# Nanobody mutations against an Amycolatopsis winged helix protein

A proline stands at the start of a helix in the target, a winged helix DNA-binding domain-containing protein from Amycolatopsis. Its ring offers a small, rigid, nonpolar surface just beyond a loop bearing histidine and serine.

Target sequence: MTGGHPRRKLDDIIHSPVRLSVMAVLAVTDEVDFRYLKETVEVSDSLLSKHIAVLQNADYVNVTKGVARNRPTTWFSLTETGSAAYREYVSTLNQIIGNGTAEEKSDAS

Starting nanobody (VHH): QVQLVESGGGLVQAGGSLRLSCAASGSDEEYVLSGWYRQAPGKQRELVAAIIGLFLTKYADSVKGRFTLSRDNAKNTVYLQMNSLKPEDTAVYYCNVFDDPSYWGQGTQVTVSS

This is the structural model for those sequences.
């Protein structure tokens, strides 16, 4: 693959259907619990947990454990680092989508 | 390795409908970016519709309200439902996976007669 195409600038931590969707939900909400996030992105518990771990390890997502309605509950929110990374990801993504309105750049072959 | 197969094109009268399919094979992973482009003779390829992540969609202004993009995650297939077709929709339609922007399928011809 040759350099210069915006796709290569996409943050691989975010560049996943599940992780992008998680980040997008968290970008428009203050804090959400596991059940809400799972139902919104419609994946299994184990798959969601796997992707959350990737985001948490990158310091993009806060994981807060506590109790709600007498039940153990886990909440998620973006860190400042995660919020900034998401905004940059979206900026790069929009550049890629805009470039697709012509034939893939012939000089990039 | 991912392979994309477009299908569902054909000849249809103006006002008619077609459903295009893009089946992906060779990977269990869902794509972050996928969508449809089209190219009419003598014109540049243009975006028709895209799915971003699991549920965000974007449509070209010329097709909003007439075309609907959907995905069947179980079959790893993206569909483009095209209604109220017009002669200006005549083009070769290409499925593209933006994760590898150098890859384009063979395309499927859509021809709309007046």

All structures here were computed, as was every verdict on whether a mutation strengthened, weakened or maintained binding. Residues are numbered sequentially along each chain, not by an antibody scheme. Mutations were always in the binder, and each variant was built from and compared with the working design, the best one so far.

## Y31F

Y31 in CDR1 had no assignable contacts, since the starting design lacked a reliable pose. Removing its hydroxyl gave a predicted gain, and the variant became the working design. F31 only grazed target P17, too little to explain the improvement.

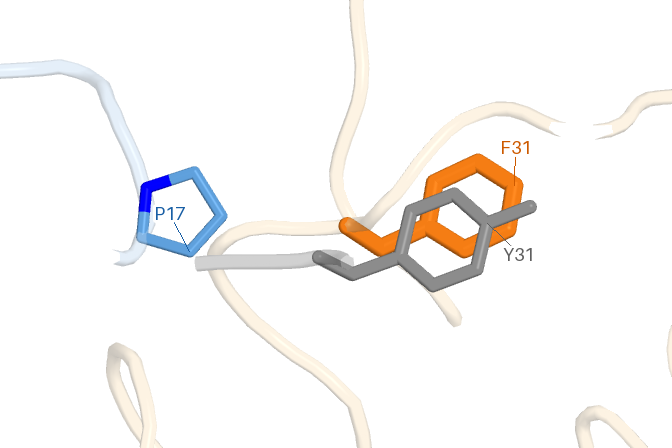
Y31F beside target P17, with the old side chain gray, the new one orange and target residues blue. In every panel, a dashed line is a polar contact in that particular model; some don't hold up in repeat predictions, and the text doesn't count them.

## I52L and L56M

In CDR2, I52 packed against target L93, while L56 brushed target A24. The double variant ranked higher, and both mutations were kept. L52 still lay against L93, and M56 now packed on target L20 and A24. Methionine's longer, flexible chain may have reached this nonpolar helix face better, though the pair could not separate the two contributions.

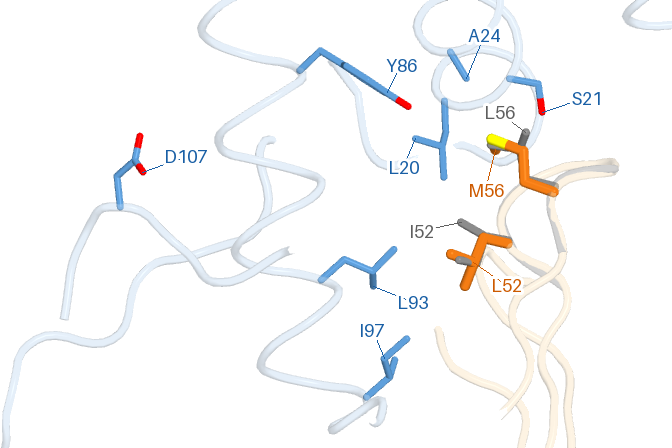
I52L and L56M with target L20, A24, L93 and I97.

## D99G

D99 in CDR3 formed a hydrogen bond with target H15. Replacing it with glycine brought a large predicted loss. No dependable pose remained, perhaps because this design relied on that bond or because glycine loosened the loop.

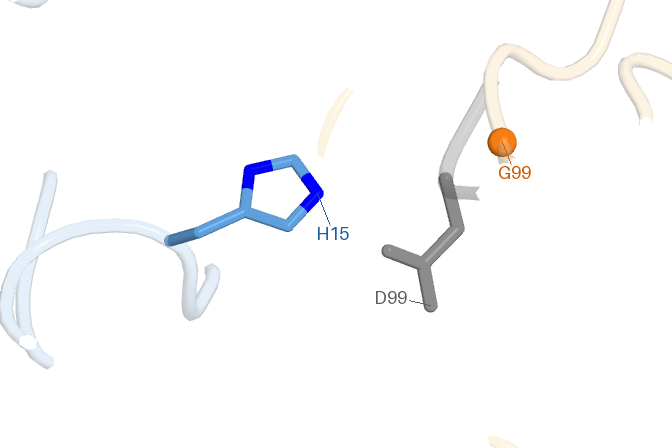
D99G near target H15, with the variant laid onto the earlier design's pose.

## L33I and S34M

L33 in CDR1 rested on target I97, and its neighbor S34 made no consistent target contact. Predicted affinity increased, so both mutations were carried forward. I33 packed on target H15 and L93, while M34 still had no stable partner. In CDR3, D99 gained a salt bridge to target R7, and D100 gained one to target R8 along with packing on target H5. These links to the basic N-terminal segment may have helped, but neither mutation could be credited alone.

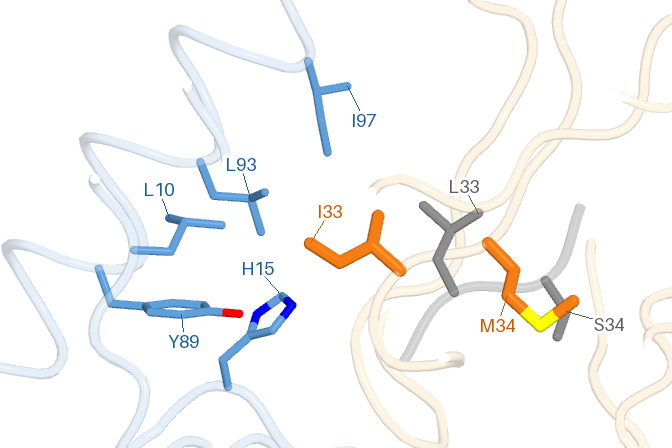
L33I and S34M with target L10, H15, Y89, L93 and I97.

## L54P and P101V

L54 in CDR2 packed on target P17, V18 and S21, and its backbone hydrogen-bonded to S21. P101 in CDR3 lightly touched target H5. The variant ranked far lower and could not be placed with confidence. Proline lacks a backbone NH and restricts loop shape, so it may have disrupted the fit at S21, although losing the rigidity of P101 could also have mattered.

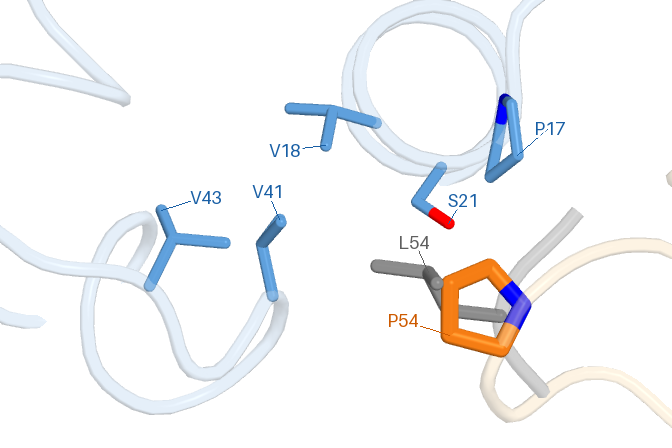
L54P with target P17, V18, S21, V41 and V43.

## D99G with I33 and M34 present

D99 now made a salt bridge to target R7 and a backbone hydrogen bond to target H5. This time glycine left predicted affinity essentially unchanged, and the working design stayed as it was. G99 merely skimmed H5 and R7. The salt bridge therefore appeared dispensable, and the cost of the same mutation evidently depended on the surrounding sequence.

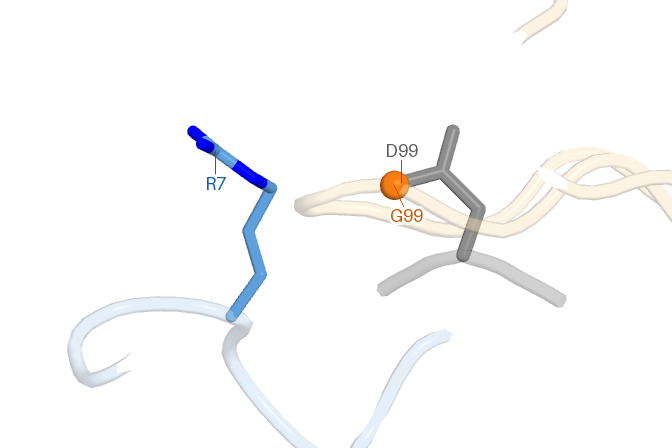
D99G beside target R7.

## A50S and L54S

A50 in CDR2 made slight contact with target I97, while L54 lay across target P17, V18 and S21. Predicted affinity fell sharply with the two serines. The model gave no reliable pose. A small polar side chain would cover the proline and valine poorly, making L54S a plausible cause, though A50S was not tested separately.

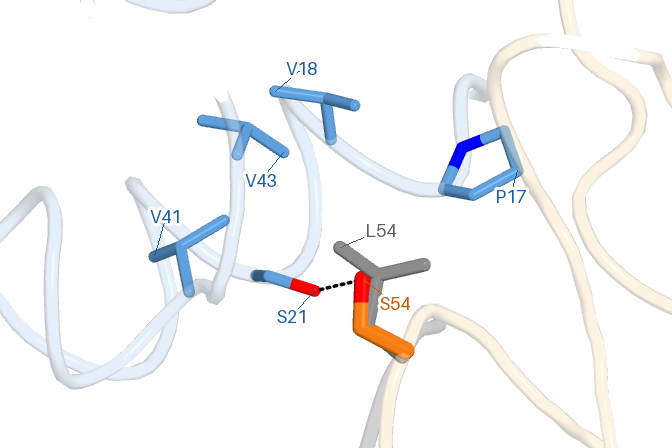
L54S with target P17, V18, S21, V41 and V43.

## G53S and L54I

G53 in CDR2 sat lightly against target P17, L20 and S21, next to the packing and backbone bond of L54. The result was a large predicted loss. In a shifted pose, S53 packed on L20, but I54 only brushed target S21 and V25. Binder F55 lost its packing on S21, and M56 left target L20 and A24 for V90. Added bulk at 53, branching near the backbone at 54, or both may have unseated the loop.

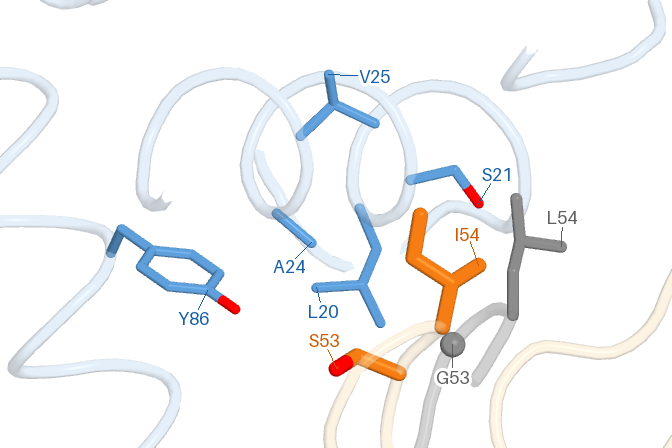
G53S and L54I with target L20, S21, A24, V25 and Y86, with the old binder laid onto the new pose.

## D99L

This mutation put leucine in place of the aspartate that bonded to target H5 and R7. The variant ranked lower. L99 found no lasting contact, and the pose moved: binder F98 and D100 left H5, while F98 met target H15 and K58 hydrogen-bonded to target N94. Since glycine had been tolerated in this same design, the likelier problem was a bulky nonpolar group beside a charged segment, rather than the missing salt bridge alone.

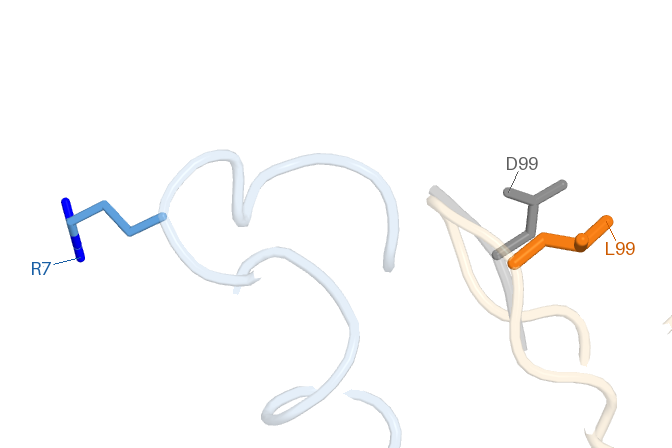
D99L beside target R7.

## L52I

L52 packed on target L93, and this mutation restored the starting isoleucine. Predicted affinity decreased steeply. I52 still packed on L93, so the contacts did not explain the drop, although isoleucine's branch near the backbone may have fitted less well. This reversal isolated position 52 and showed a preference for leucine in this design.

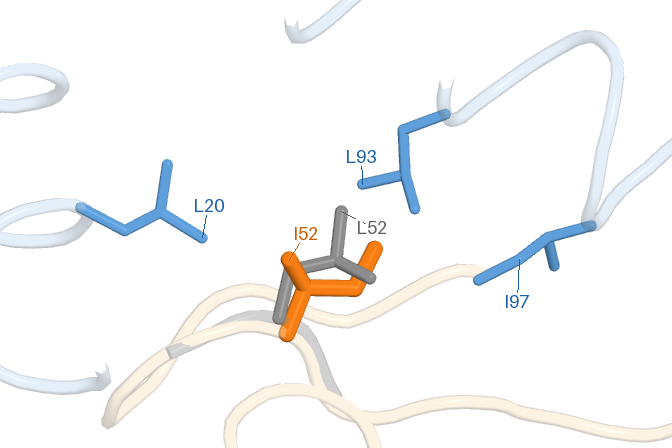
L52I with target L20, L93 and I97.

## G53Q and L54M

G53 grazed target P17, L20 and S21, and L54 packed on P17, V18 and S21. Lengthening both side chains produced a large predicted loss. No trustworthy pose emerged. Methionine retained nonpolar character, but it may have lacked leucine's shape, or glutamine may have found no room against the helix.

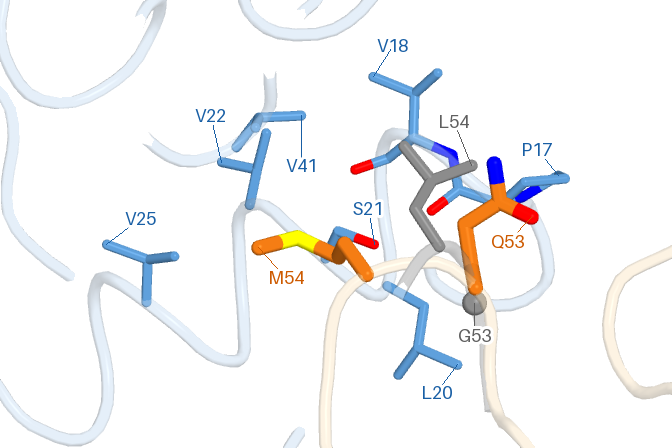
G53Q and L54M with target P17, V18, L20, S21 and V25, with the variant laid onto the earlier design's pose.

## G53V

Here G53, close to target P17, L20 and S21, was changed alone. The valine variant ranked far below the working design. It too lacked a reliable pose, showing that a change at 53 could be costly even with L54 intact. Glycine probably permitted a close approach to the helix, or a backbone turn that other residues adopt poorly.

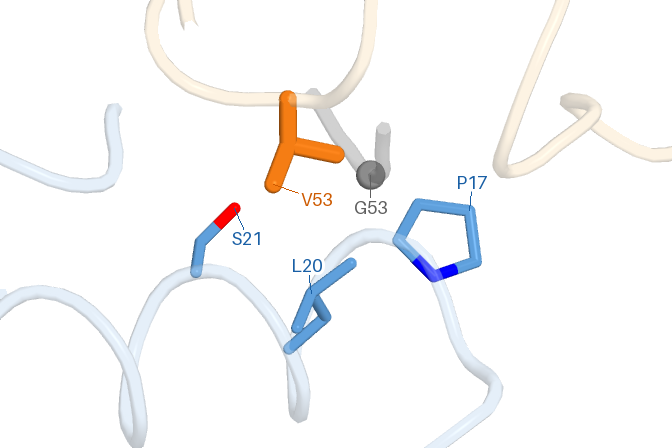
G53V with target P17, L20 and S21.

## I33M

I33 packed on target H15 and L93. Methionine delivered a predicted gain and entered the working design. The pose shifted, with M33 now on target I97, binder L52 also reaching I97, and F98 packing on L93. F98 gave up target H5 and R7, and D99 lost its salt bridge to R7. Fuller packing on the nonpolar face of the C-terminal helix apparently outweighed those N-terminal contacts.

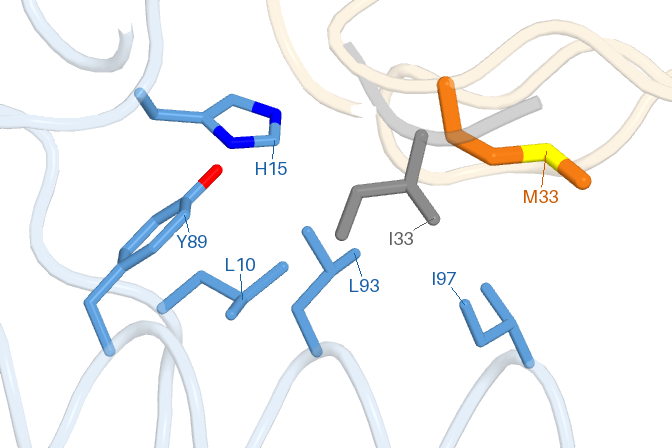
I33M with target L10, H15, Y89, L93 and I97.

## F55I and S102Q

F55 in CDR2 spanned target S21, V25 and T40, whereas S102 in CDR3 had no regular partner. The variant ranked about level with the working design and was not adopted. I55 packed only on S21, binder L54 lost its packing there, and Q102 reached target I96. The new contact may have offset the losses, or both mutations may have mattered little.

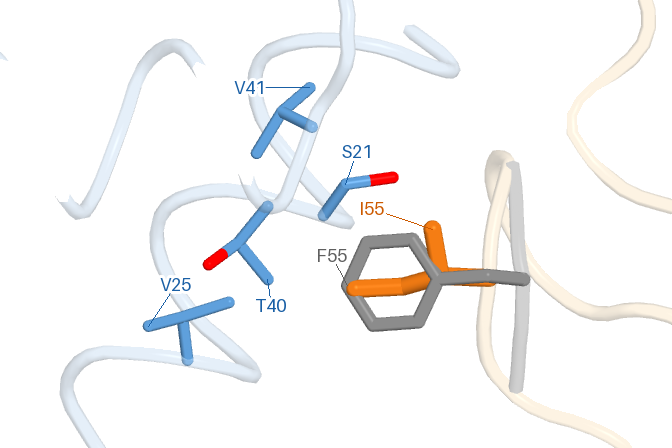
F55I with target S21, V25, T40 and V41.

## V32T and D99G

V32 in CDR1 packed on target H15, S16 and P17, while D99 by now only brushed H15. Together the mutations caused a large predicted loss. In the altered pose, T32 packed on H15, S16 and target L20 and hydrogen-bonded to the S16 backbone, but no longer packed on P17. G99 skimmed target R7, and binder F98 gained H15. Losing nonpolar cover on the proline may have hurt, but D99G had already proved context-dependent, so the cause remained uncertain.

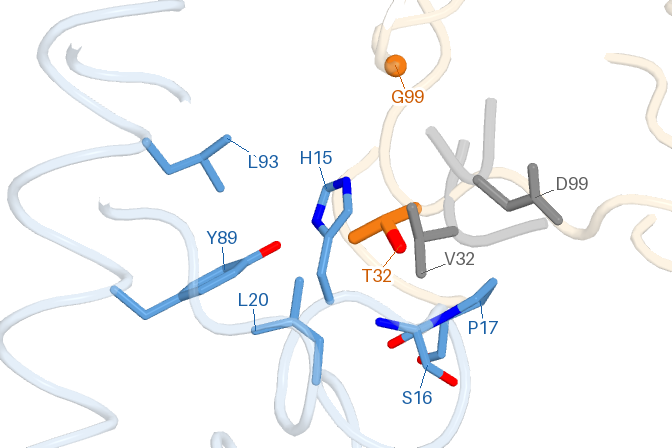
V32T and D99G with target H15, S16, P17, L20, Y89 and L93.

## F31L

F31 made only glancing contact with target P17. With leucine there, predicted affinity dropped substantially. L31 grazed P17 in much the same way, but binder M33 lost its packing on target I97. The phenyl ring may therefore have acted indirectly, by supporting the shape of CDR1.

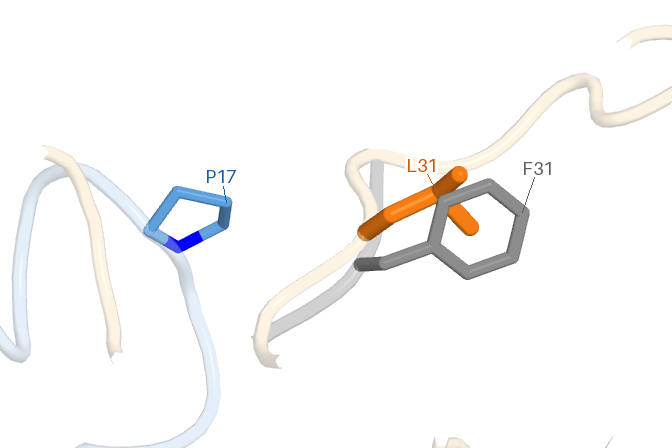
F31L beside target P17, with the old binder laid onto the new pose.

## F31V and L52H

F31 brushed target P17, and L52 packed on target L93 and I97. This variant ranked much lower. V31 still grazed P17, while H52 packed on target L20 and L93 in a displaced pose. Binder M33 gained L93 and D100 gained target R7, but F98 lost target L10 and L93. A polar histidine may have suited this nonpolar patch poorly, though the missing ring at 31 could also account for the result.

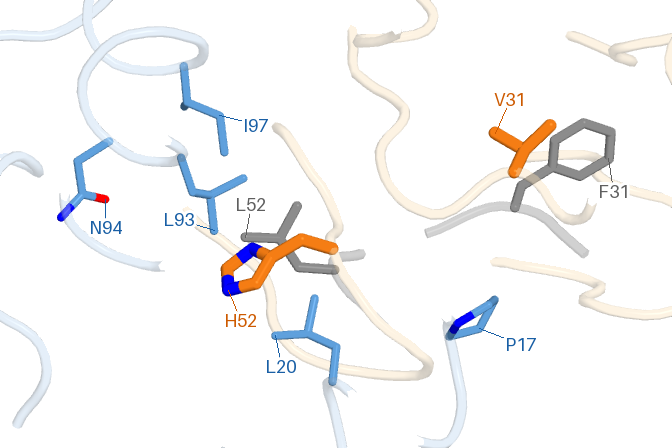
F31V and L52H with target P17, L20, L93, N94 and I97.

## F31N

Asparagine replaced F31 and its light contact with target P17. A large predicted loss followed. The pose shifted and N31 actually packed on P17, so more contact with the proline was not enough. Phenylalanine had outranked tyrosine, leucine and asparagine, suggesting a need for a wholly nonpolar ring that the target contacts did not explain.

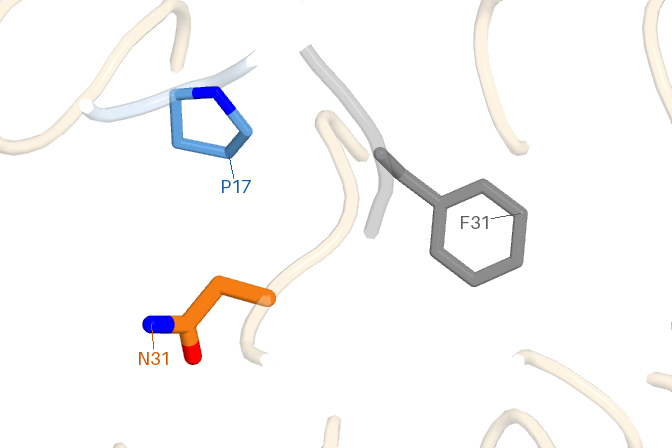
F31N beside target P17, with the old binder laid onto the new pose.

## The final design

The best design overall was the I33M variant, which differed from the start by Y31F, L33M, S34M, I52L and L56M. It ranked far above the starting nanobody and had a confidently predicted interface.

Final sequence: QVQLVESGGGLVQAGGSLRLSCAASGSDEEFVMMGWYRQAPGKQRELVAAILGLFMTKYADSVKGRFTLSRDNAKNTVYLQMNSLKPEDTAVYYCNVFDDPSYWGQGTQVTVSS

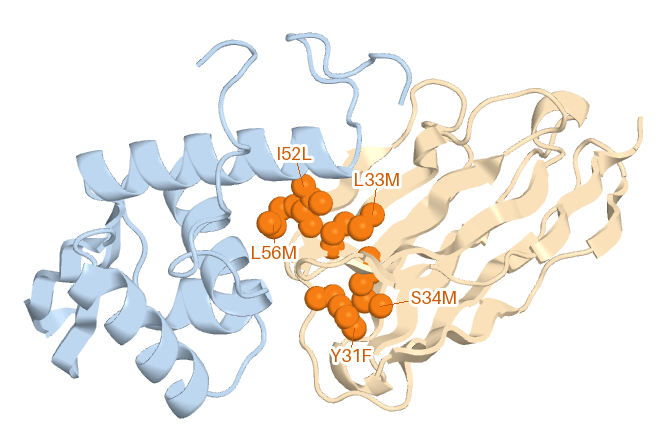
The whole final complex, with the target pale blue, the binder pale orange and side chains that differ from the start shown as orange spheres.

## What this target wants from a binder

The predictions favored nonpolar packing across two target helices. On the helix beginning at P17, binder E30 and V32 lay against the proline, with V32 also covering target H15 and S16. L54 packed on P17, V18 and S21 and made a backbone hydrogen bond to S21. F55 covered target S21, V25 and T40, and M56 covered target L20 and A24. The best-ranked arrangement kept glycine at 53 and leucine at 54, although 54 was never changed alone.

On the C-terminal helix, the predictions favored flexible methionine over isoleucine at 33, against target I97, and leucine at 52, against target L93 and I97. Binder F98 joined target L10, L93 and I96. Polar contacts completed this patch: framework Y37 hydrogen-bonded to the I97 backbone, and K58 bonded to target N94 while packing on I97. Phenylalanine was preferred at 31 despite its slight contact.

The predictions argued against added bulk at 53, isoleucine at 52, smaller side chains at 31 and leucine at 99. Polar replacements at 32, 52 and 54 also fared poorly, though only in paired mutations. The salt bridge to target R7 appeared expendable, and a new contact was no assurance of a predicted gain when the rest of the pose moved.